# The interface between a helical minibinder and a YD repeat target

The target was an Actinomycetes protein annotated as YD repeat (two copies), or possibly a single domain of it. Its binding site combined a patch of β-strands, bearing both hydrophobic and polar side chains, with surrounding loops rich in aspartate.

Target sequence: MIDIAGMEGLDPVATFCGNCDCGCPQLFVDPAAPDERRVVLTDDFGQRVQMSVDQFSSLVADAKSGKLDGVLTP

Starting sequence of the 93-residue minibinder: SNLSEAEIQRRAREGKTLLDQIRIAVDDDEQNGGSELSVSDYKRLLAIVTEAMERHKILAPGLPNKARARRITRLFLSGRRRIQRLIKKKEAQ

Modelled complex:
């Protein structure tokens, strides 16, 4: 049972507002979810991406190493 | 009310966060075959989504991004319909 009064729901860990007028994706960590669906990215269009902590860790590692820098300069 | 634009935007983001929290909880319940949340839980979620949607409607005229405000209104409506459908499904079982 979800505790609606206290809202044991998830607070976003991060909110990614770009400089485009396109919305603010939010990042959640759901500790009650199965391992493969623990990290959730939401959008303003009703879609979601779910991944494991390990998959998200790979994203972070790639960002830190500069592997993803090409996305910043199309 | 006499809220600043920044405060209106902040409150609108809180409403969207609540909607996302509810969507995640409902998705999790459906993935588990509907065993985690009762009909009573869904009726509470319906009330929360309805109230949050009404607050969003009050805030929406003060938001600078009108297209985004309309998109979020549609997400509230879709979420409410989904919860209503799931209540009917559970009551039929």

All structures were predicted, and every binding outcome was computed from those models rather than measured. Each candidate was made from, and compared with, the working design, meaning the best sequence up to that point.

## Helix 1 and its flanking contacts

In the starting model, binder helix 1 lay across the target's strands, with Asp20 and Ile24 against target Phe28. Helix 2 met target Ile4, and helix 3 covered the loop carrying target Asp44 and Phe45.

The first candidate combined Asp27Glu and Arg44Val, and its affinity was estimated to be far lower than that of the starting design. Binder Asp27 had formed a salt bridge with target Arg48, while binder Arg44 only grazed target Ala5. Glutamate retained the charge on a longer side chain, but no reliable complex was obtained, leaving the loss unexplained.

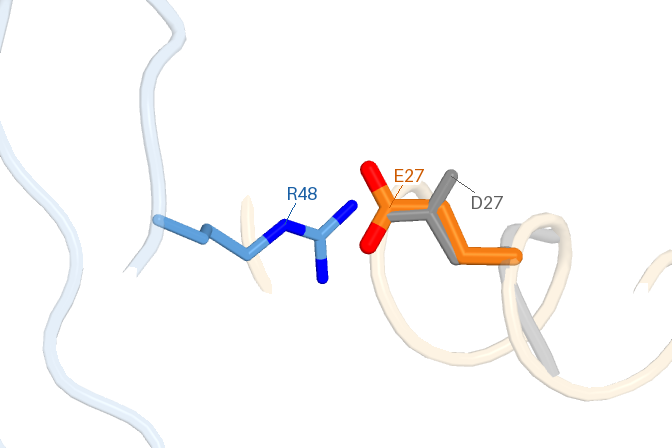
Asp27Glu superimposed on the earlier pose beside target Arg48, with the old side chain gray, the new one orange and the target blue. In every panel, a dashed line is a polar contact in that particular model; some don't hold up in repeat predictions, and the text doesn't count them.

Predicted binding by the Arg23Gln, Arg44Glu and Arg71Tyr candidate trailed far behind the working design. Binder Arg23 had hydrogen-bonded to the backbone of target Gly46, and binder Arg71 had rested against target Phe45. The candidate could not be placed with confidence; shedding so much positive charge may have been unfavorable opposite an acidic target.

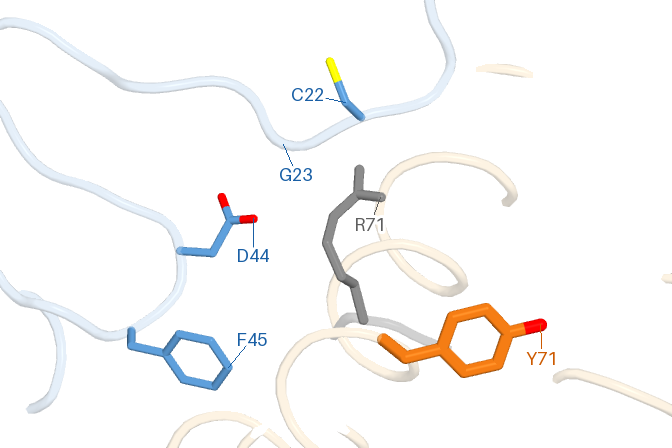
Arg71Tyr with target Cys22, Gly23, Asp44 and Phe45.

Together, Thr17Ile and Asp20Ile were predicted to destabilize the complex severely. Binder Thr17 and Asp20 had made hydrogen bonds to target Gln26 and Thr42, respectively. Isoleucine side chains can make neither bond, which may explain why no convincing binding mode emerged.

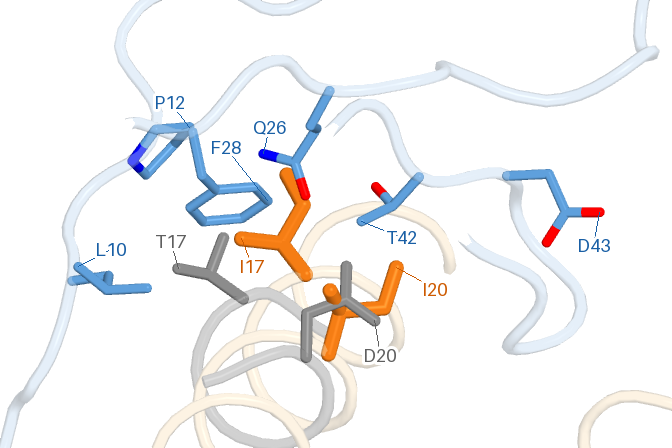
Thr17Ile and Asp20Ile near target Pro12, Gln26, Phe28 and Thr42.

With Thr17Tyr, Asp20Leu and Ile24Leu, estimated affinity was again far below that of the working design. The same polar groups were removed, and the branching changed at binder position 24, which had nestled against target Phe28, Val40 and Arg48. The new arrangement was uncertain, but hydrophobic bulk appeared a poor substitute for the original fit.

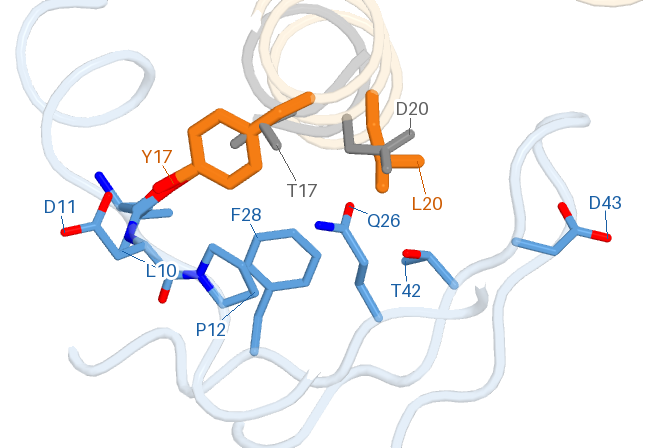
Thr17Tyr and Asp20Leu near target Pro12, Gln26, Phe28 and Thr42.

Modelled binding with Asp28His and Arg71Met fell far short of the working design. Histidine removed a negative charge that had sat close to target Asp30, while methionine removed a positive one beside target Phe45. Any relief of repulsion may have been outweighed by the loss of arginine, although there was no dependable pose to confirm this.

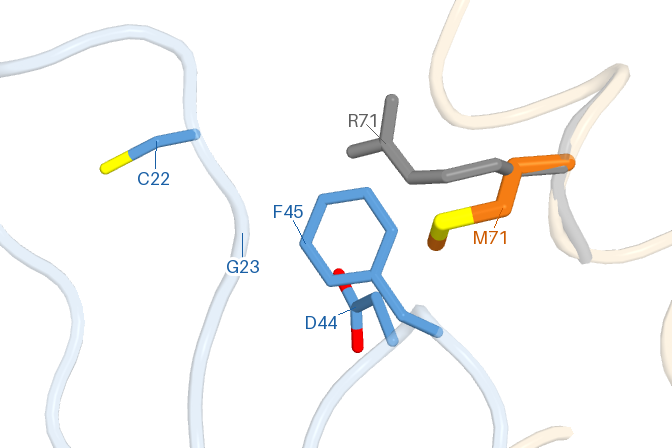
Arg71Met superimposed on the earlier pose near target Asp44 and Phe45.

The computed effect of Asp27Gly and Leu75Val was a large destabilization. Glycine could not pair with target Arg48 and tends to loosen helices, and valine offered less reach than the leucine that had touched target Asp44 and Phe45. Either could have contributed, and the binder's position remained unresolved.

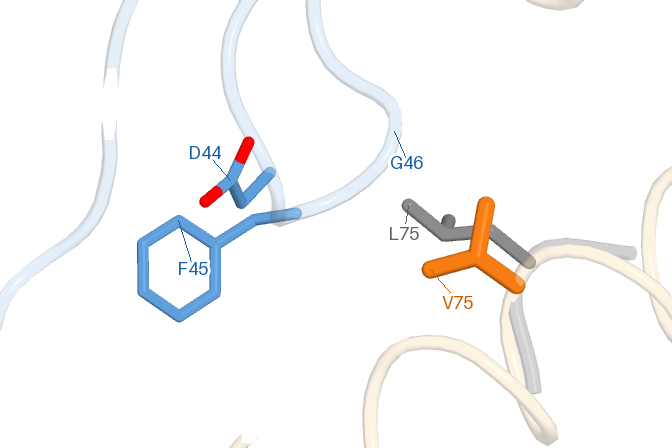
Leu75Val superimposed on the earlier pose beside target Asp44, Phe45 and Gly46.

The Asp27Pro and Arg71Asn candidate had a much lower estimated affinity than the working design. Proline removed the partner of target Arg48 and probably distorted helix 1, while asparagine shortened the side chain facing target Phe45. No trustworthy complex was available to separate these effects.

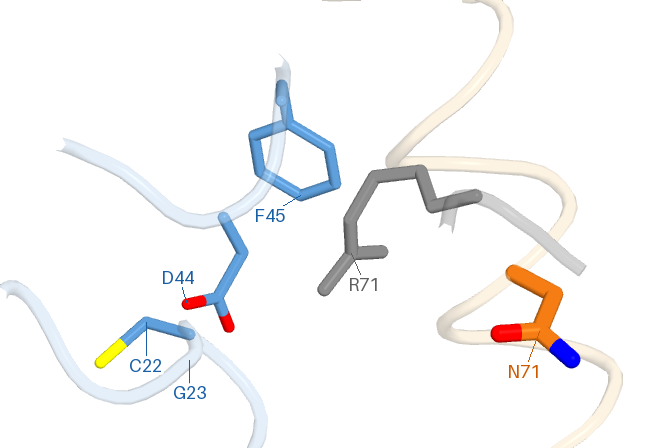
Arg71Asn with target Cys22, Gly23, Asp44 and Phe45.

Predicted binding with Ile24Tyr and Gln31Ile lagged far behind the working design. Binder Ile24 had occupied the hydrophobic center of the site, whereas binder Gln31 had only brushed target Arg37 and Gln50. Crowding by the tyrosine ring was therefore plausible, though the model was too uncertain to show it.

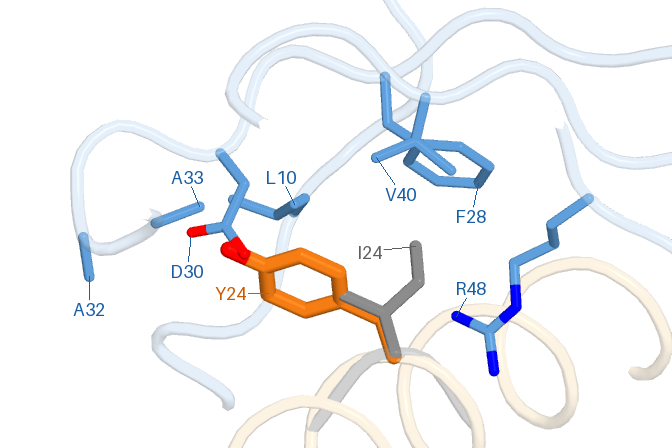
Ile24Tyr superimposed on the earlier pose among target Leu10, Phe28, Val40 and Arg48.

Asp20His with Leu75His was predicted to weaken the complex greatly. These changes brought imidazole rings to positions that had fitted against target Phe28 and Thr42 on the strands, and target Asp44 and Phe45 in the loop. Both patches may have been disturbed, as no credible pose resulted, and the starting sequence remained the working design.

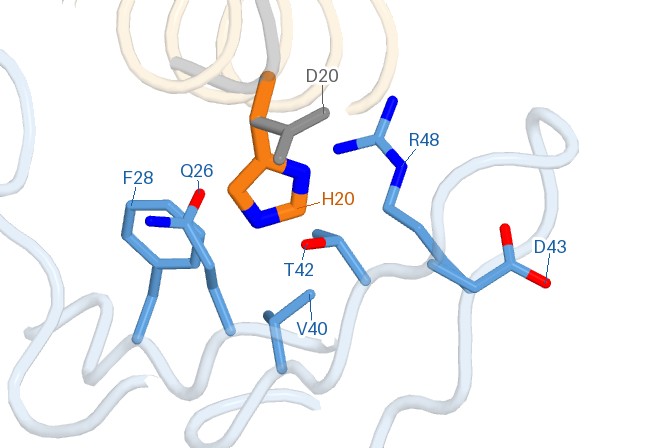
Asp20His superimposed on the earlier pose near target Gln26, Phe28 and Thr42.

## The C-terminal end of helix 1 and its surroundings

For Ile22Ala with Asp28Arg, affinity was estimated to be higher than that of the working design. Where binder Asp28 had faced the like charge of target Asp30, arginine formed a salt bridge, also touching target Ala32 and hydrogen-bonding to the backbone of target Gly6. Binder Ala22 skimmed target Met7, whereas isoleucine had made no consistent contact. Nearby, binder Asp20 gained a hydrogen bond to target Gln26, and binder Ala25 and Gln31 settled against target Gly6 and Arg37. Charge complementarity was a likely contributor, although neither change was tested alone. Both were carried forward.

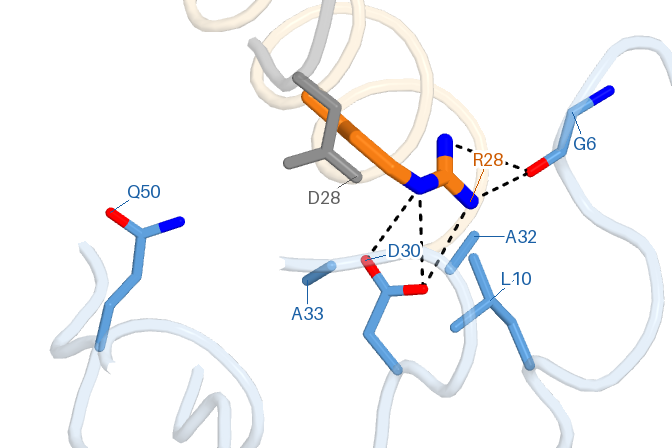
Asp28Arg among target Gly6, Asp30, Ala32 and Ala33.

Modelled binding with Gln21Tyr, Gln31Asp and Arg71Thr fell far below the new working design. All three original side chains had made hydrogen bonds: Gln21 to the backbone of target Leu10, Gln31 to target Arg37 and Gln50, and Arg71 to the backbone of target Asp44. The replacements probably could not reproduce that geometry, and the candidate had no well-defined placement.

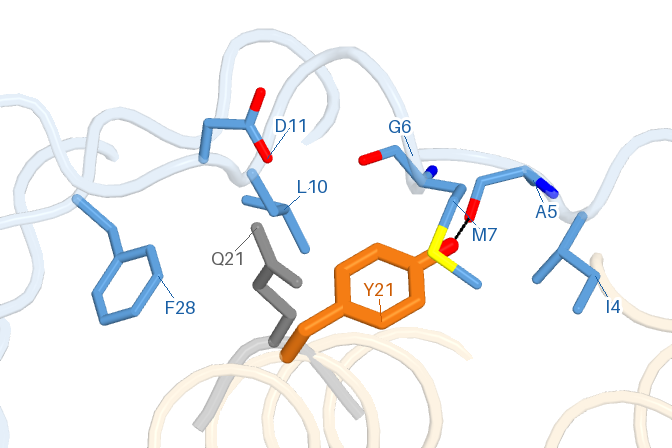
Gln21Tyr near target Met7, Leu10 and Phe28.

Arg23Met and Gln31Arg were together predicted to stabilize the complex. Binder position 23 exchanged its hydrogen bond to target Gly46 for packing against target Arg48, where a neutral, flexible chain may have been a better neighbor than another cation. Binder Arg31 still bonded to target Gln50 but brought positive charge close to target Arg37. Elsewhere, binder Asn65 gained a hydrogen bond to the backbone of target Asp21. Both changes entered the working design.

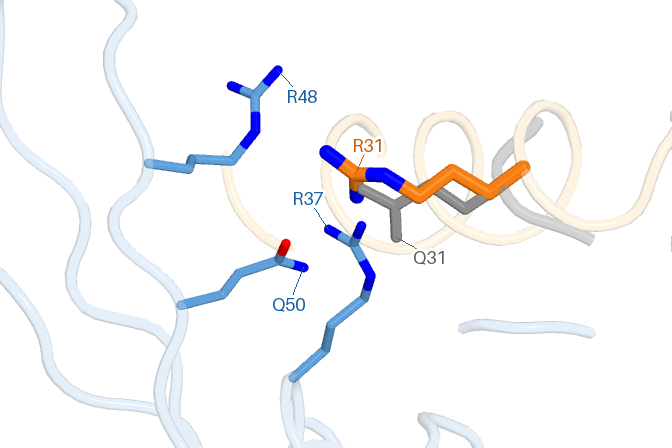
Gln31Arg with target Arg37, Arg48 and Gln50.

The estimated affinity of the Gln9Asp and Arg28His candidate was far lower than that of the working design. Binder His28 touched target Ala32 and bonded to its backbone, but lacked arginine's salt bridge to target Asp30 and hydrogen bond to target Gly6. Binder position 9 gave up only a glancing contact with target Asp21, suggesting that position 28 mattered more.

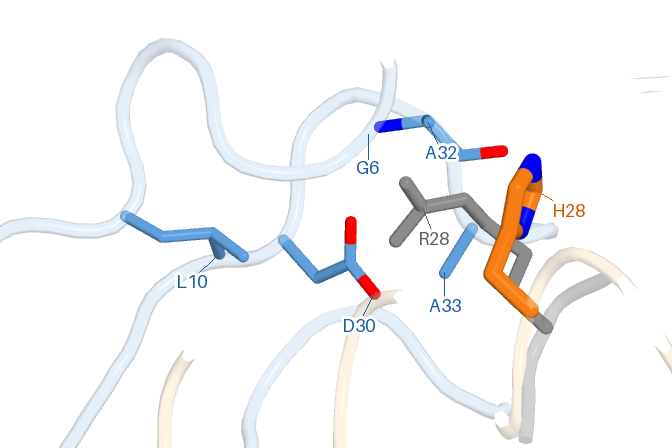
Arg28His among target Gly6, Asp30, Ala32 and Ala33.

## The central strands and peripheral loops

Predicted binding with Asp20His and Pro64Ser trailed that of the working design. Binder His20 preserved the contacts with target Phe28 and Thr42 but lost the hydrogen bond to target Gln26, and binder Lys16 released the backbone of target Asp43. Binder Ser64 replaced proline's packing against target Asp21 with a hydrogen bond, apparently without making up the difference.

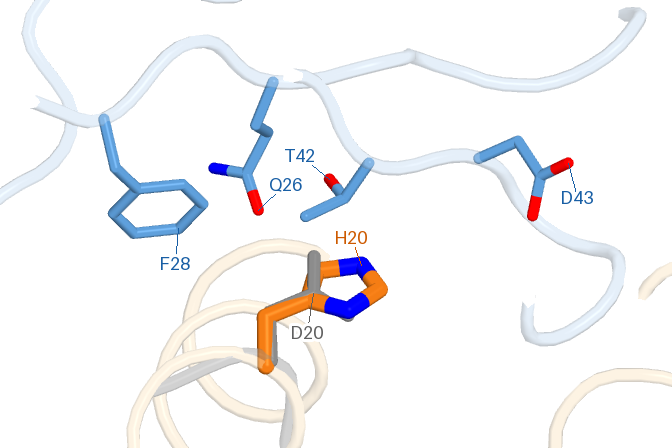
Asp20His with target Gln26, Phe28, Thr42 and Asp43.

The combination of Ala25Trp, Asp27Tyr and Asp41Phe was computed to be strongly destabilizing. Binder Ala25 had sat against target Gly6, probably leaving little room for tryptophan, and tyrosine could not maintain the salt bridge to target Arg48. Binder Asp41 had scarcely reached target Ala5. The new contacts could not be modelled reliably.

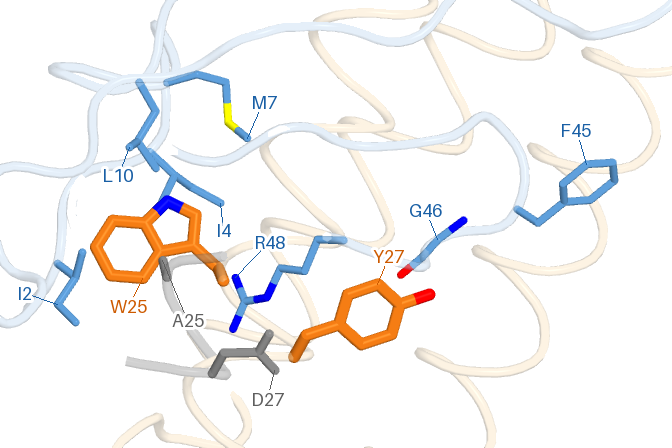
Ala25Trp and Asp27Tyr with target Ile4, Met7, Leu10 and Arg48.

With Arg31Gln, Leu45Met and Ile48Trp, estimated affinity rose above that of the working design. The restored binder Gln31 hydrogen-bonded to target Arg37 and Gln50, removing the like-charge pairing. Binder Trp48 covered target Ile2 as well as Ile4, where isoleucine had reached only the latter, and binder Leu18 also met target Ile2. Binder Met45 touched target Ile4 and Met7 more lightly than leucine had. Broader hydrophobic burial and reduced repulsion may both have helped, and all three changes were retained.

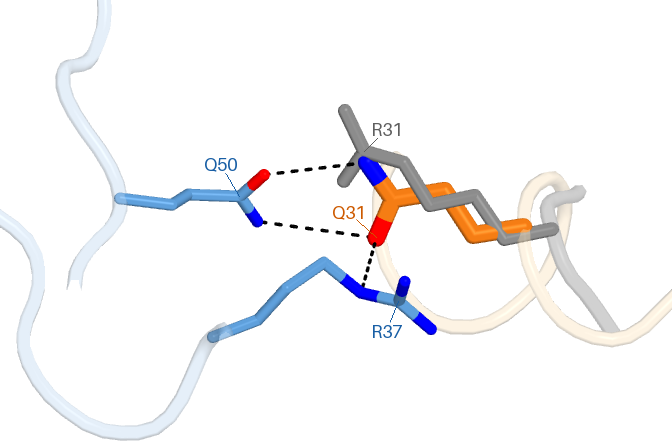
Arg31Gln beside target Arg37 and Gln50.

Modelled binding with Met45Leu, Arg68Val and Arg71Tyr was far weaker than for the working design. Binder Leu45 regained packing against target Ile4, but Val68 lost the salt bridge to target Asp44, and Tyr71 bonded to the backbone of target Phe45 instead of Asp44. Although binder Arg13 acquired a salt bridge to target Asp44, helix 1 lost interactions with target Gln26, Arg48 and Gln50. The helix 3 arginines may thus have helped to seat the whole binder.

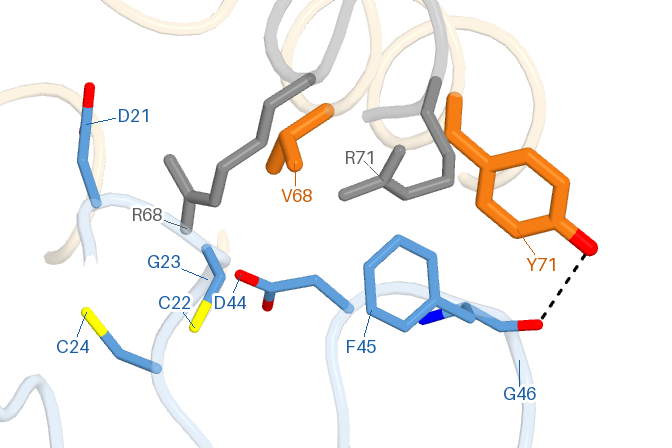
Arg68Val and Arg71Tyr near target Cys22, Gly23, Asp44 and Phe45.

Asp27Glu with Arg28Asp was predicted to destabilize the complex. Binder Glu27 kept the salt bridge to target Arg48, whereas Asp28 lost arginine's contacts and again confronted target Asp30. Binder Met23 also left target Arg48, and binder Gln31 lost its bond to target Gln50. The charge reversal seemed the likelier cause, though a cost from glutamate could not be excluded.

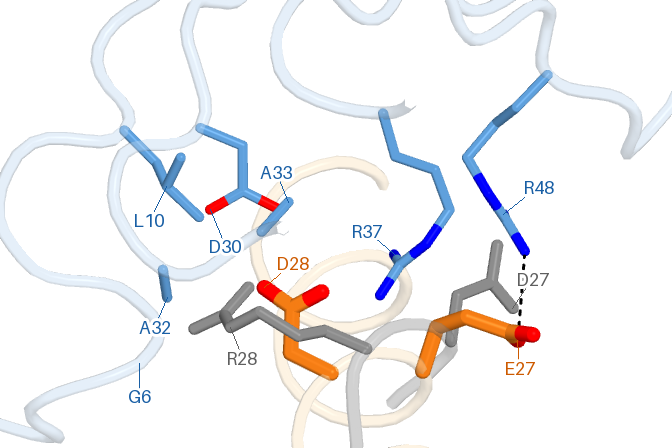
Asp27Glu and Arg28Asp with target Gly6, Asp30, Ala32 and Arg48.

The Ile24Met and Pro64Ser candidate had a lower estimated affinity than the working design. Binder Met24 touched target Leu10, Phe28 and Val40 just as isoleucine had, and binder Ser64 gained a hydrogen bond to target Asp21. The contacts did not explain the decline, although both replacements were more flexible than the originals.

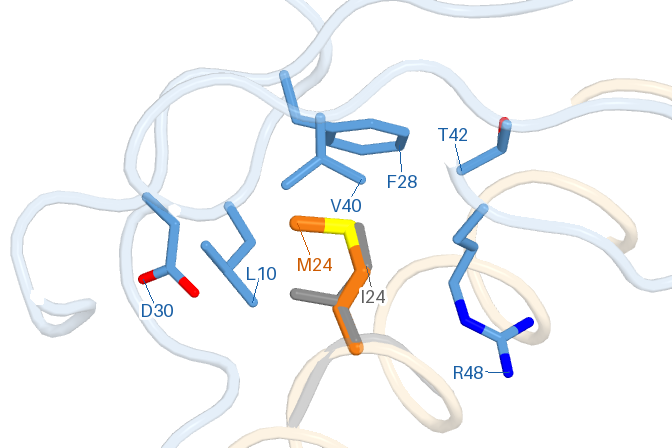
Ile24Met among target Leu10, Phe28 and Val40.

## The interface as a whole

The best design was the candidate that introduced Arg31Gln, Leu45Met and Ile48Trp. It differed from the start by Ile22Ala, Arg23Met, Asp28Arg, Leu45Met and Ile48Trp, and was predicted to bind far better, with a confidently modelled interface.

Final sequence: SNLSEAEIQRRAREGKTLLDQAMIAVDRDEQNGGSELSVSDYKRMLAWVTEAMERHKILAPGLPNKARARRITRLFLSGRRRIQRLIKKKEAQ

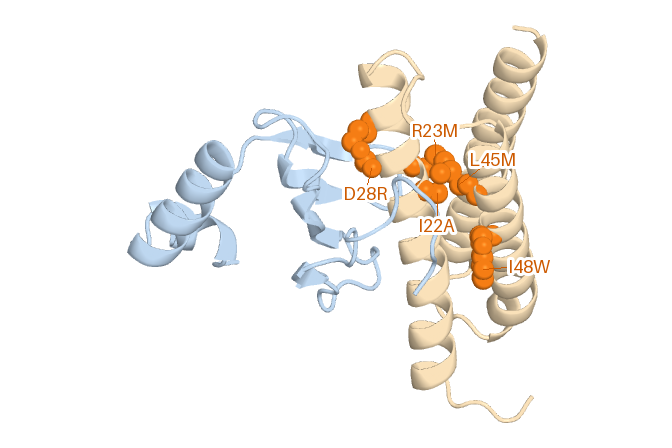
The final complex, with the target pale blue, the binder pale orange and side chains that differ from the start as orange spheres.

Because changes always came in groups, preferences at individual positions remained inferences. The predictions favored a central helix with isoleucine at binder position 24, against target Leu10, Phe28 and Val40, and a small residue at 25. Around this core they favored polar partners: binder Thr17 and Asp20 for target Gln26 and Thr42, binder Gln21 for the backbone of target Leu10, and binder Gln31 for target Arg37 and Gln50.

They also favored locally matched charges, with binder Arg28 opposite target Asp30, binder Asp27 and neutral Met23 beside target Arg48, and binder Lys16, Arg68 and Arg71 around target Asp44. Hydrophobic cover completed the edges, through binder Trp48 over target Ile2 and Ile4, and binder Leu75 against target Phe45.

The predictions disfavored combinations that placed an acid or histidine at binder position 28, removed the acid at 27, stripped the arginines from 68 or 71, reshaped Ile24, or exchanged the hydrogen-bonding side chains at 17, 20 and 21 for hydrophobic bulk.